The target was a bacterial cytoplasmic protein.

Target sequence: MKYISILRGINVGGKKKIKMFDLKALYESLGFCNVITYIQSGNVIFESNVKNKTSLKVLIEEAIKSKYKFSVPVELRTHRELANIIKNCPFGDVDLEENGTKVLVTFFDAAPSNDNVKKLLNTVVLPEQLVVKGKEAYVYCPGGYGKSKLSNTFLEKKFDVNATTRNWKSVSTLFELSM

Starting minibinder: NRRLDRLINRALGRGDEFIANGGPPNDTFDLILALKDQVADARDIPDPAARRRALRKALRDFRRAFREVVREHRQ

All structures and outcomes were computed rather than measured, with each effect judged by comparing predicted interfaces.

The first variant combined D37L and K57E. Binder D37 had formed a salt bridge with target R8 and a hydrogen bond to T153, while binder K57 sat near the like-charged target K15. Recognition of the target was predicted to improve, and this variant became the parent. L37 only grazed the target around R8 and V12, E57 lay at the edge of K15, and binder Q38 gained contact with V12. Relief of charge repulsion may have helped, though neither substitution was tested alone.

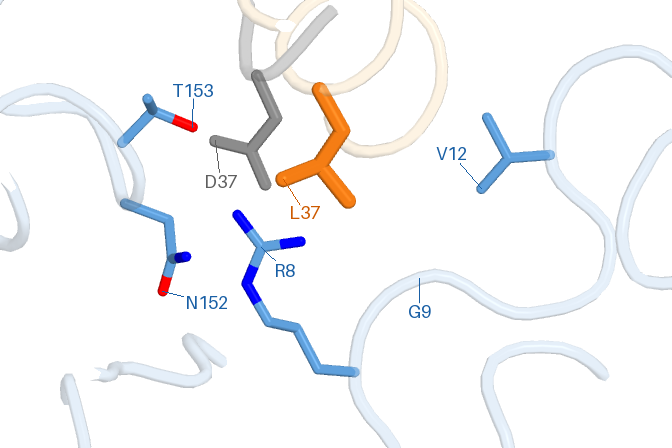
D37L beside target R8, V12, N152 and T153, with the old side chain gray, the new one orange and target residues blue. Throughout, dashed lines are the polar contacts of just the one model drawn; the text follows the consensus of the predictions, so the two can differ.

A20D changed a helix 1 alanine that had no steady contact with the target. Relative to the parent, modelled binding improved greatly, and the substitution was carried forward. D20 formed a salt bridge with target K102, suggesting that the carboxylate exploited a charge the short, neutral alanine could not use.

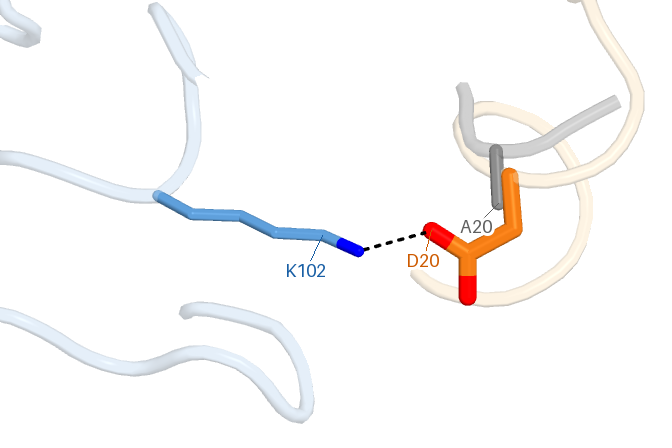
A20D beside target K102.

L33Q and L37D altered helix 2, where L33 had rested against target Y145 and L37 had made only glancing contacts. Per the model, the pair probably impaired recognition, so the parent stayed. Q33 still touched Y145 and added a hydrogen bond to the target T165 backbone, while D37 regained its bonds to R8 and T153. Binder Q38 lost target V12. The new polar bonds may not have repaid the cost of stripping water from these side chains.

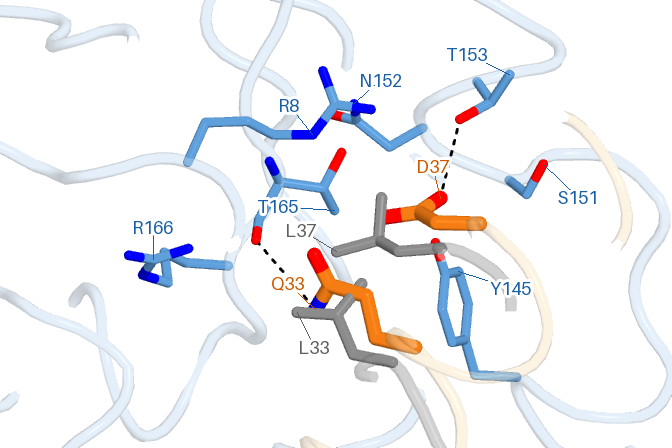
L33Q and L37D with target R8, Y145, T153 and T165.

N26I came with F29Y. Binder N26 had hydrogen-bonded to target Y38 and touched K169, and binder F29 had nestled among target L104, Y145 and N167. Predicted affinity showed a steep decline from the parent. The binder could not be placed reliably, leaving no contacts to interpret. Removing a hydrogen bond or pushing a hydroxyl into a largely nonpolar site could each have been responsible.

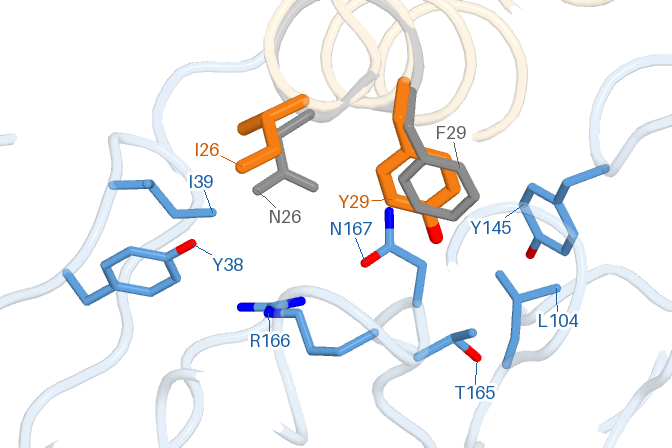
N26I and F29Y with target Y38, L104, Y145 and N167.

P25F and N26D changed neighbouring helix 2 residues that both touched target K169, with N26 also bonded to target Y38. Introducing them greatly decreased the computed affinity. F25 spread across target T101, N167 and K169, but D26 scarcely reached Y38, and binder D16 lost its bond to the target Y145 backbone. The larger ring may have shifted the binder, or a charge may have been a poor replacement for the neutral amide.

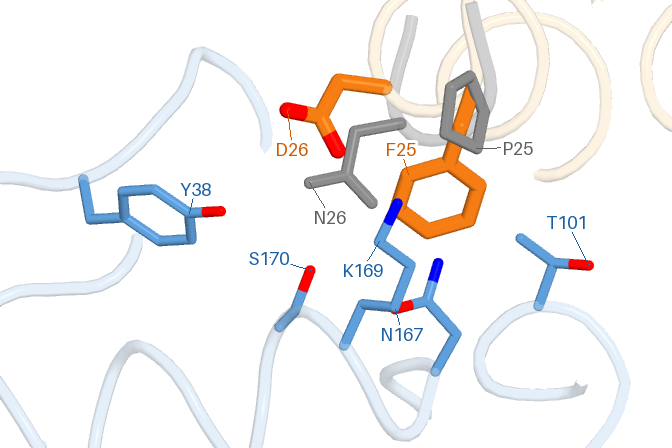
P25F and N26D with target Y38, T101, N167 and K169.

F29Y was then paired with I32Y. Both original residues had leaned on target Y145, with F29 also meeting L104 and N167. Relative to the parent, this variant was expected to bind far worse. No dependable complex emerged. Crowding around Y145 was a plausible cause, and although F29Y had now featured in two large losses, it had a partner each time.

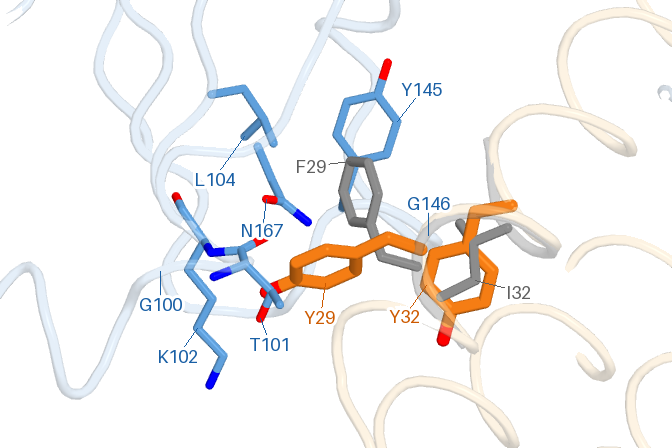
F29Y and I32Y laid onto the earlier design's pose, with target T101, L104, Y145 and N167.

D30I and L33I replaced an aspartate that skimmed target I39 and S41 and the leucine against target Y145. With both made, recognition was predicted to deteriorate. I30 and binder N26 gained contact with I39, and I33 kept Y145, so the contacts did not explain the loss. Isoleucine branches close to the backbone, and two of them may have suited helix 2 poorly.

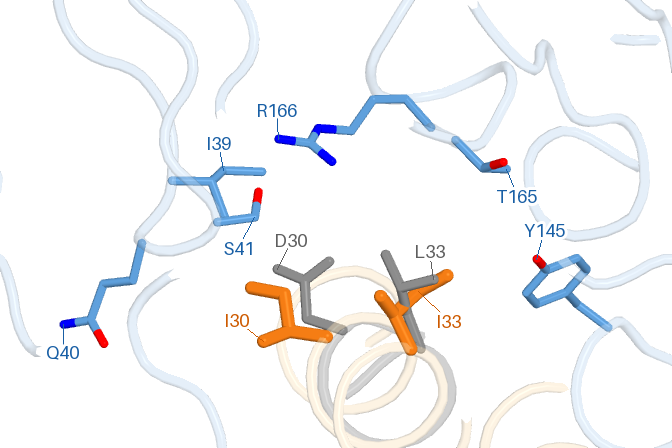
D30I and L33I with target I39, S41 and Y145.

Another variant joined D16I to F29L. In helix 1, D16 had hydrogen-bonded to the backbone of target Y145, G146 and K147, while binder F29 lay against target L104, Y145 and N167. Against the parent, modelled binding deteriorated sharply. The binder's position became uncertain. An isoleucine side chain cannot form hydrogen bonds and leucine offers less surface than phenylalanine, so either substitution could have removed an anchor.

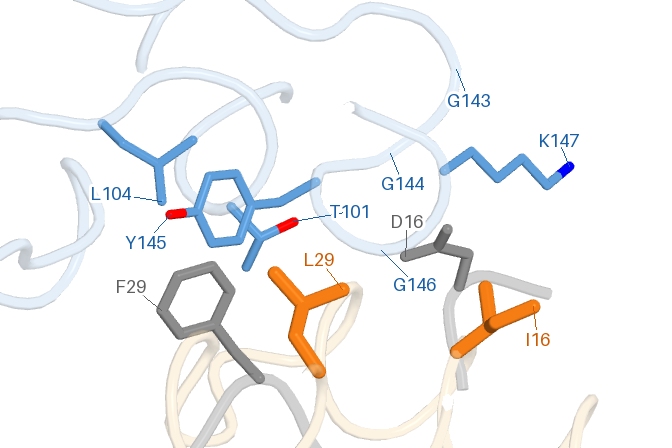
D16I and F29L with target L104, Y145, G146 and K147.

L37D was next combined with D44E. L37 had sat loosely near target R8 and T153, and binder D44 had formed a salt bridge with target K157. The model indicated that recognition was probably much impaired. D37 paired with R8, E44 retained K157, and binder N26 and F29 gained contacts, although Q38 lost target V12. These changes did not account for so large a decline.

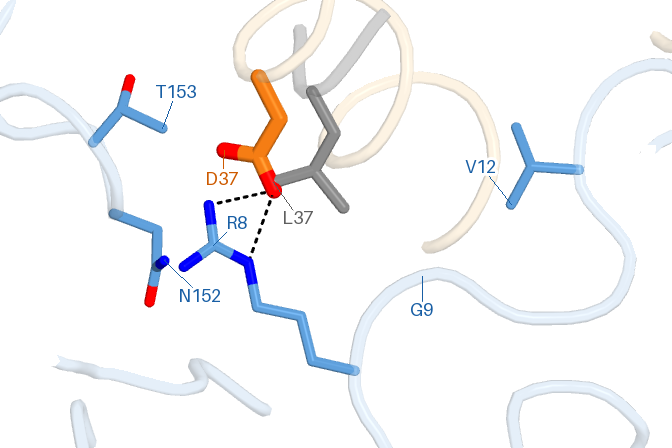
L37D with target R8, V12, N152 and T153.

L37D was also tried with A40G, replacing the loosely held leucine and an alanine that had touched target T153. Predicted affinity improved over the parent, and both substitutions were carried forward. D37 formed a salt bridge with target R8 and a hydrogen bond to N152, G40 hardly met the target, and binder K36 gained contact with target G146. Glycine usually destabilizes a helix, but losing the methyl group may have let this stretch settle more favorably.

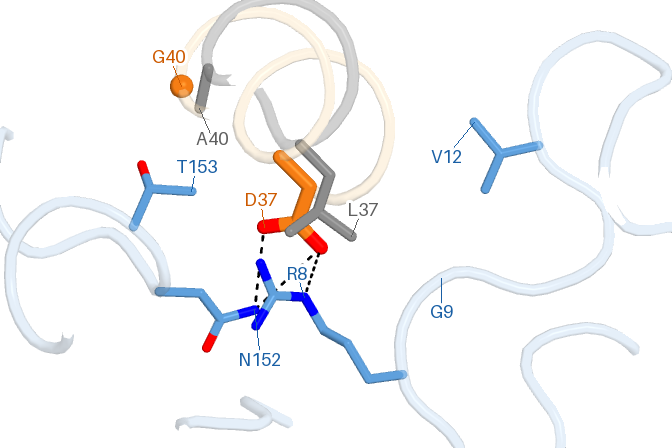
L37D and A40G with target R8, V12, N152 and T153.

D30N removed the charge from a binder residue at the fringe of target I39 and S41. Introducing it left computed affinity essentially unchanged, and the parent was retained. N30 was just as peripheral, and binder N26 lost a hydrogen bond to target N167. Neither that bond nor the charge at position 30 appeared to matter much.

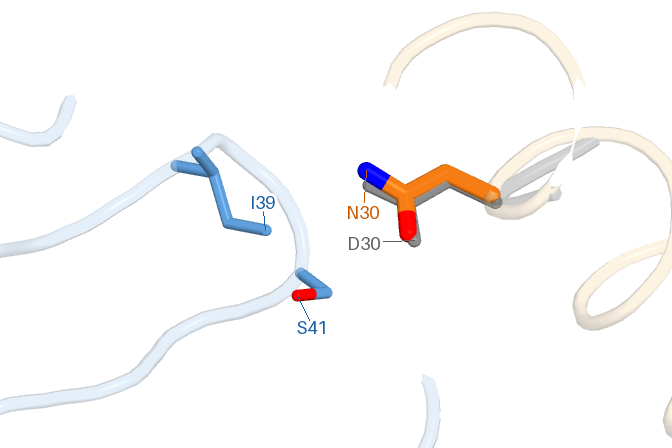
D30N beside target I39 and S41.

D16I and A34L replaced the aspartate bonded to the target backbone at Y145 to K147 and a helix 2 alanine touching target V12. This variant was expected to bind far worse than the parent. It yielded no trustworthy binding arrangement. Loss of the backbone bonds would fit both D16I variants, although the bulkier leucine could also have crowded V12.

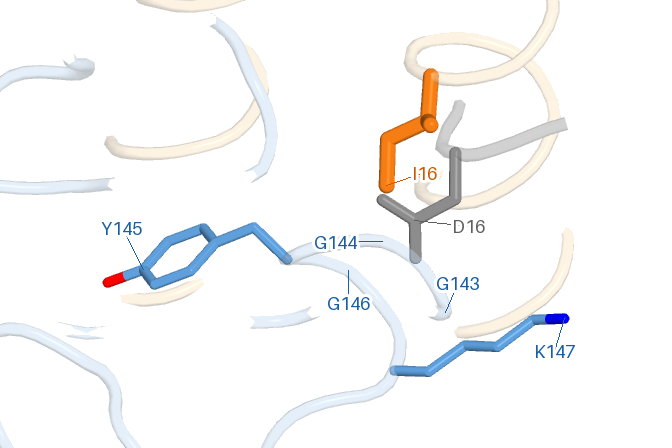
D16I beside target G143 through K147.

K36L was paired with E57R. Binder K36 had hydrogen-bonded to the backbone of target Y145, G146 and S148 and touched S151, and in this parent E57 of helix 3 formed a salt bridge with target K15. Recognition was predicted to deteriorate with these substitutions. L36 still touched Y145 and S151 but made no hydrogen bonds, and R57 found no steady partner. Leucine apparently replaced the lysine's hydrocarbon stem without supplying its polar tip, though the positive charge at 57 may have contributed.

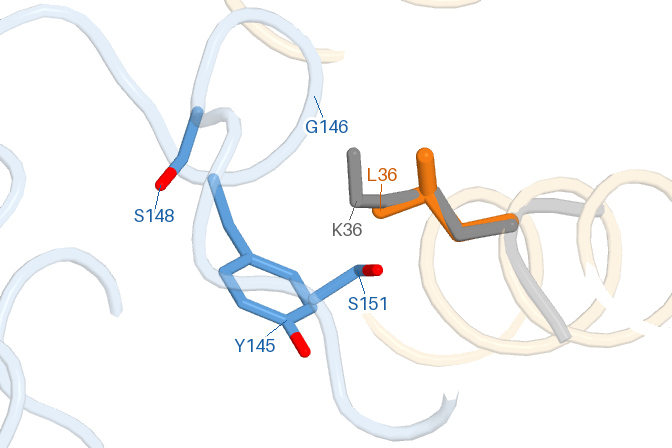
K36L with target Y145, G146, S148 and S151.

K36E and D61Q changed the same backbone-bonded lysine and a helix 3 aspartate lying against target G13. Relative to the parent, modelled binding fell steeply. E36 kept only its contact with Y145, while Q61 still met G13. Binder D41 gained a salt bridge with target R8, but binder N26, D37 and E57 each lost a polar interaction. Charge reversal was the likelier cause, since a carboxylate cannot donate hydrogen bonds to backbone carbonyls.

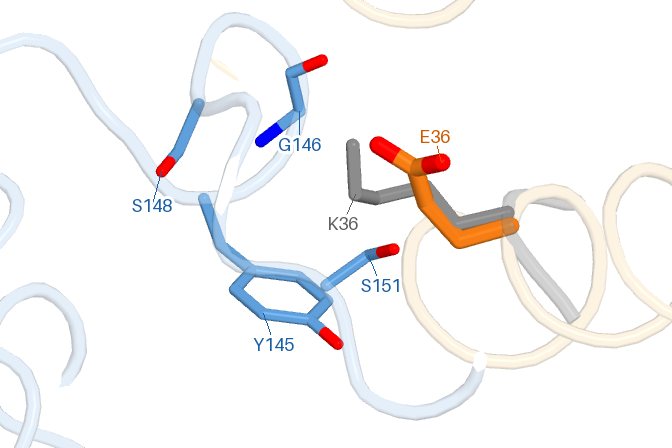
K36E with target Y145, G146, S148 and S151.

D16S and D20Y replaced two helix 1 aspartates, the former bonded to the target backbone at Y145 to K147 and the latter paired with target K102. Per the model, they probably impaired recognition severely. The binder had no reliable placement. Serine may have been too short to stand in for D16, and tyrosine could not preserve the salt bridge, but their effects could not be separated.

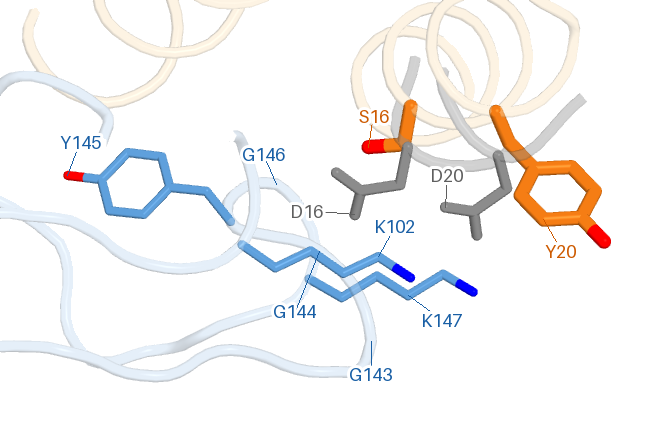
D16S and D20Y with target K102 and G143 through K147.

K36Y alone replaced the lysine that bonded to the backbone of target Y145, G146 and S148. Predicted affinity declined from the parent. Y36 lay against Y145, G146 and S151 but hydrogen-bonded only to S148. Binder D37 lost its bonds to target R8 and N152, while binder D41 took up R8 and approached the like-charged target E156. As with the other replacements here, the likely shortfall was the missing ammonium group, which can serve several carbonyls at once.

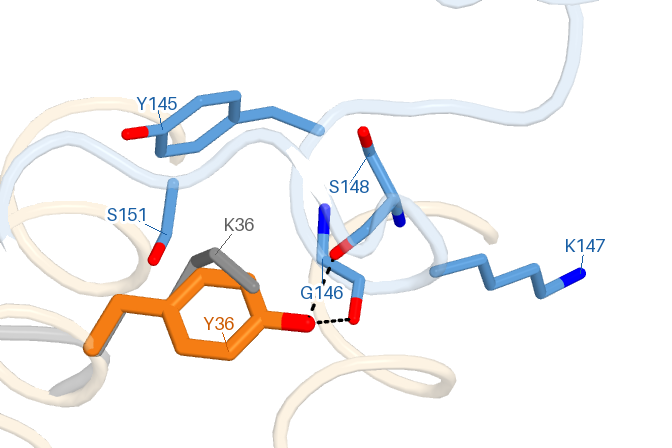
K36Y with target Y145, G146, S148 and S151.

D44E on its own lengthened the binder side chain paired with target K157. Introducing it left computed affinity about the same, and it was not kept. E44 preserved the salt bridge, so either acid seemed adequate. This variant differed from the much poorer L37D and D44E variant only in having G40, which supported a benefit from glycine in that background.

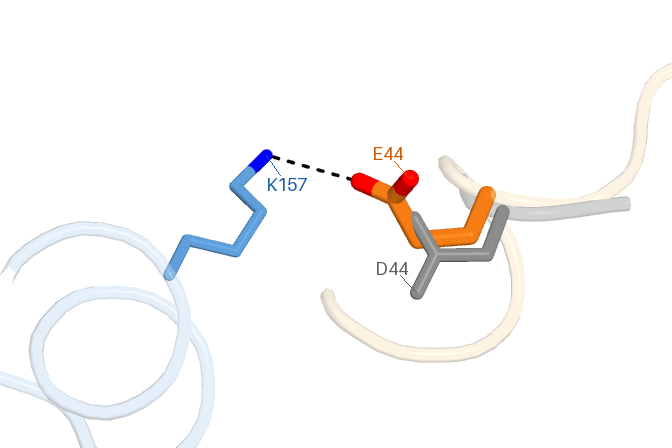
D44E beside target K157.

E57I replaced the binder glutamate that formed a salt bridge with target K15. The variant was expected to bind about as well as the parent, which was retained. I57 made no lasting target contact, suggesting that the salt bridge was worth little. Any earlier benefit of K57E may have come simply from removing a positive charge.

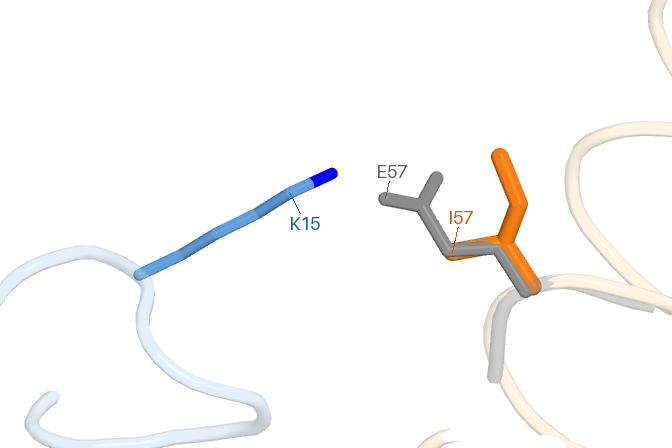
E57I beside target K15.

The best design overall was the variant produced by L37D and A40G, which was predicted to bind far better than the start and had a confidently modelled interface. With position 37 back to aspartate, its net substitutions were A20D, A40G and K57E.

Final sequence: NRRLDRLINRALGRGDEFIDNGGPPNDTFDLILALKDQVGDARDIPDPAARRRALREALRDFRRAFREVVREHRQ

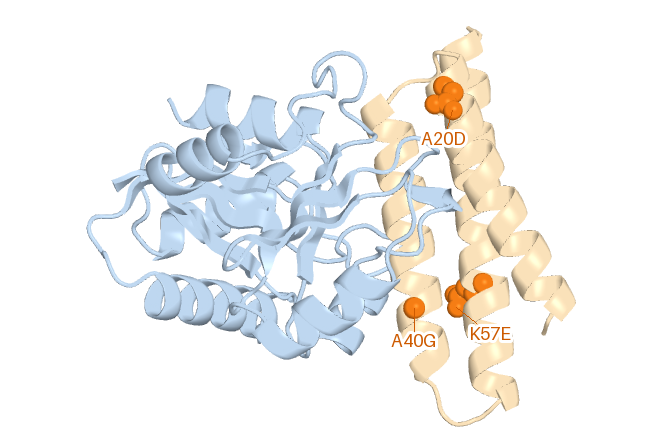
The final complex, with the target pale blue, the binder pale orange and the side chains that differ from the start as orange spheres.

The predictions favored a binder built around target Y145 and the backbone that follows it, held by an aspartate at binder position 16 and a lysine at 36. Binder F29, I32 and L33 supplied nonpolar contact with Y145, and N26 offered a neutral amide to target Y38. Of these, only K36 was tested alone, so the case for the others rested on paired substitutions. The clearest single gain was an aspartate at 20 facing target K102. An aspartate at 37, facing target R8, fared best with glycine at 40.

The edges were more tolerant: binder position 30 accepted aspartate or asparagine, 44 either acid, and 57 glutamate or isoleucine. The predictions argued against replacing D16, N26 or K36, against disturbing the nonpolar group around target Y145 with tyrosines or glutamine, and more tentatively against a positive charge near target K15.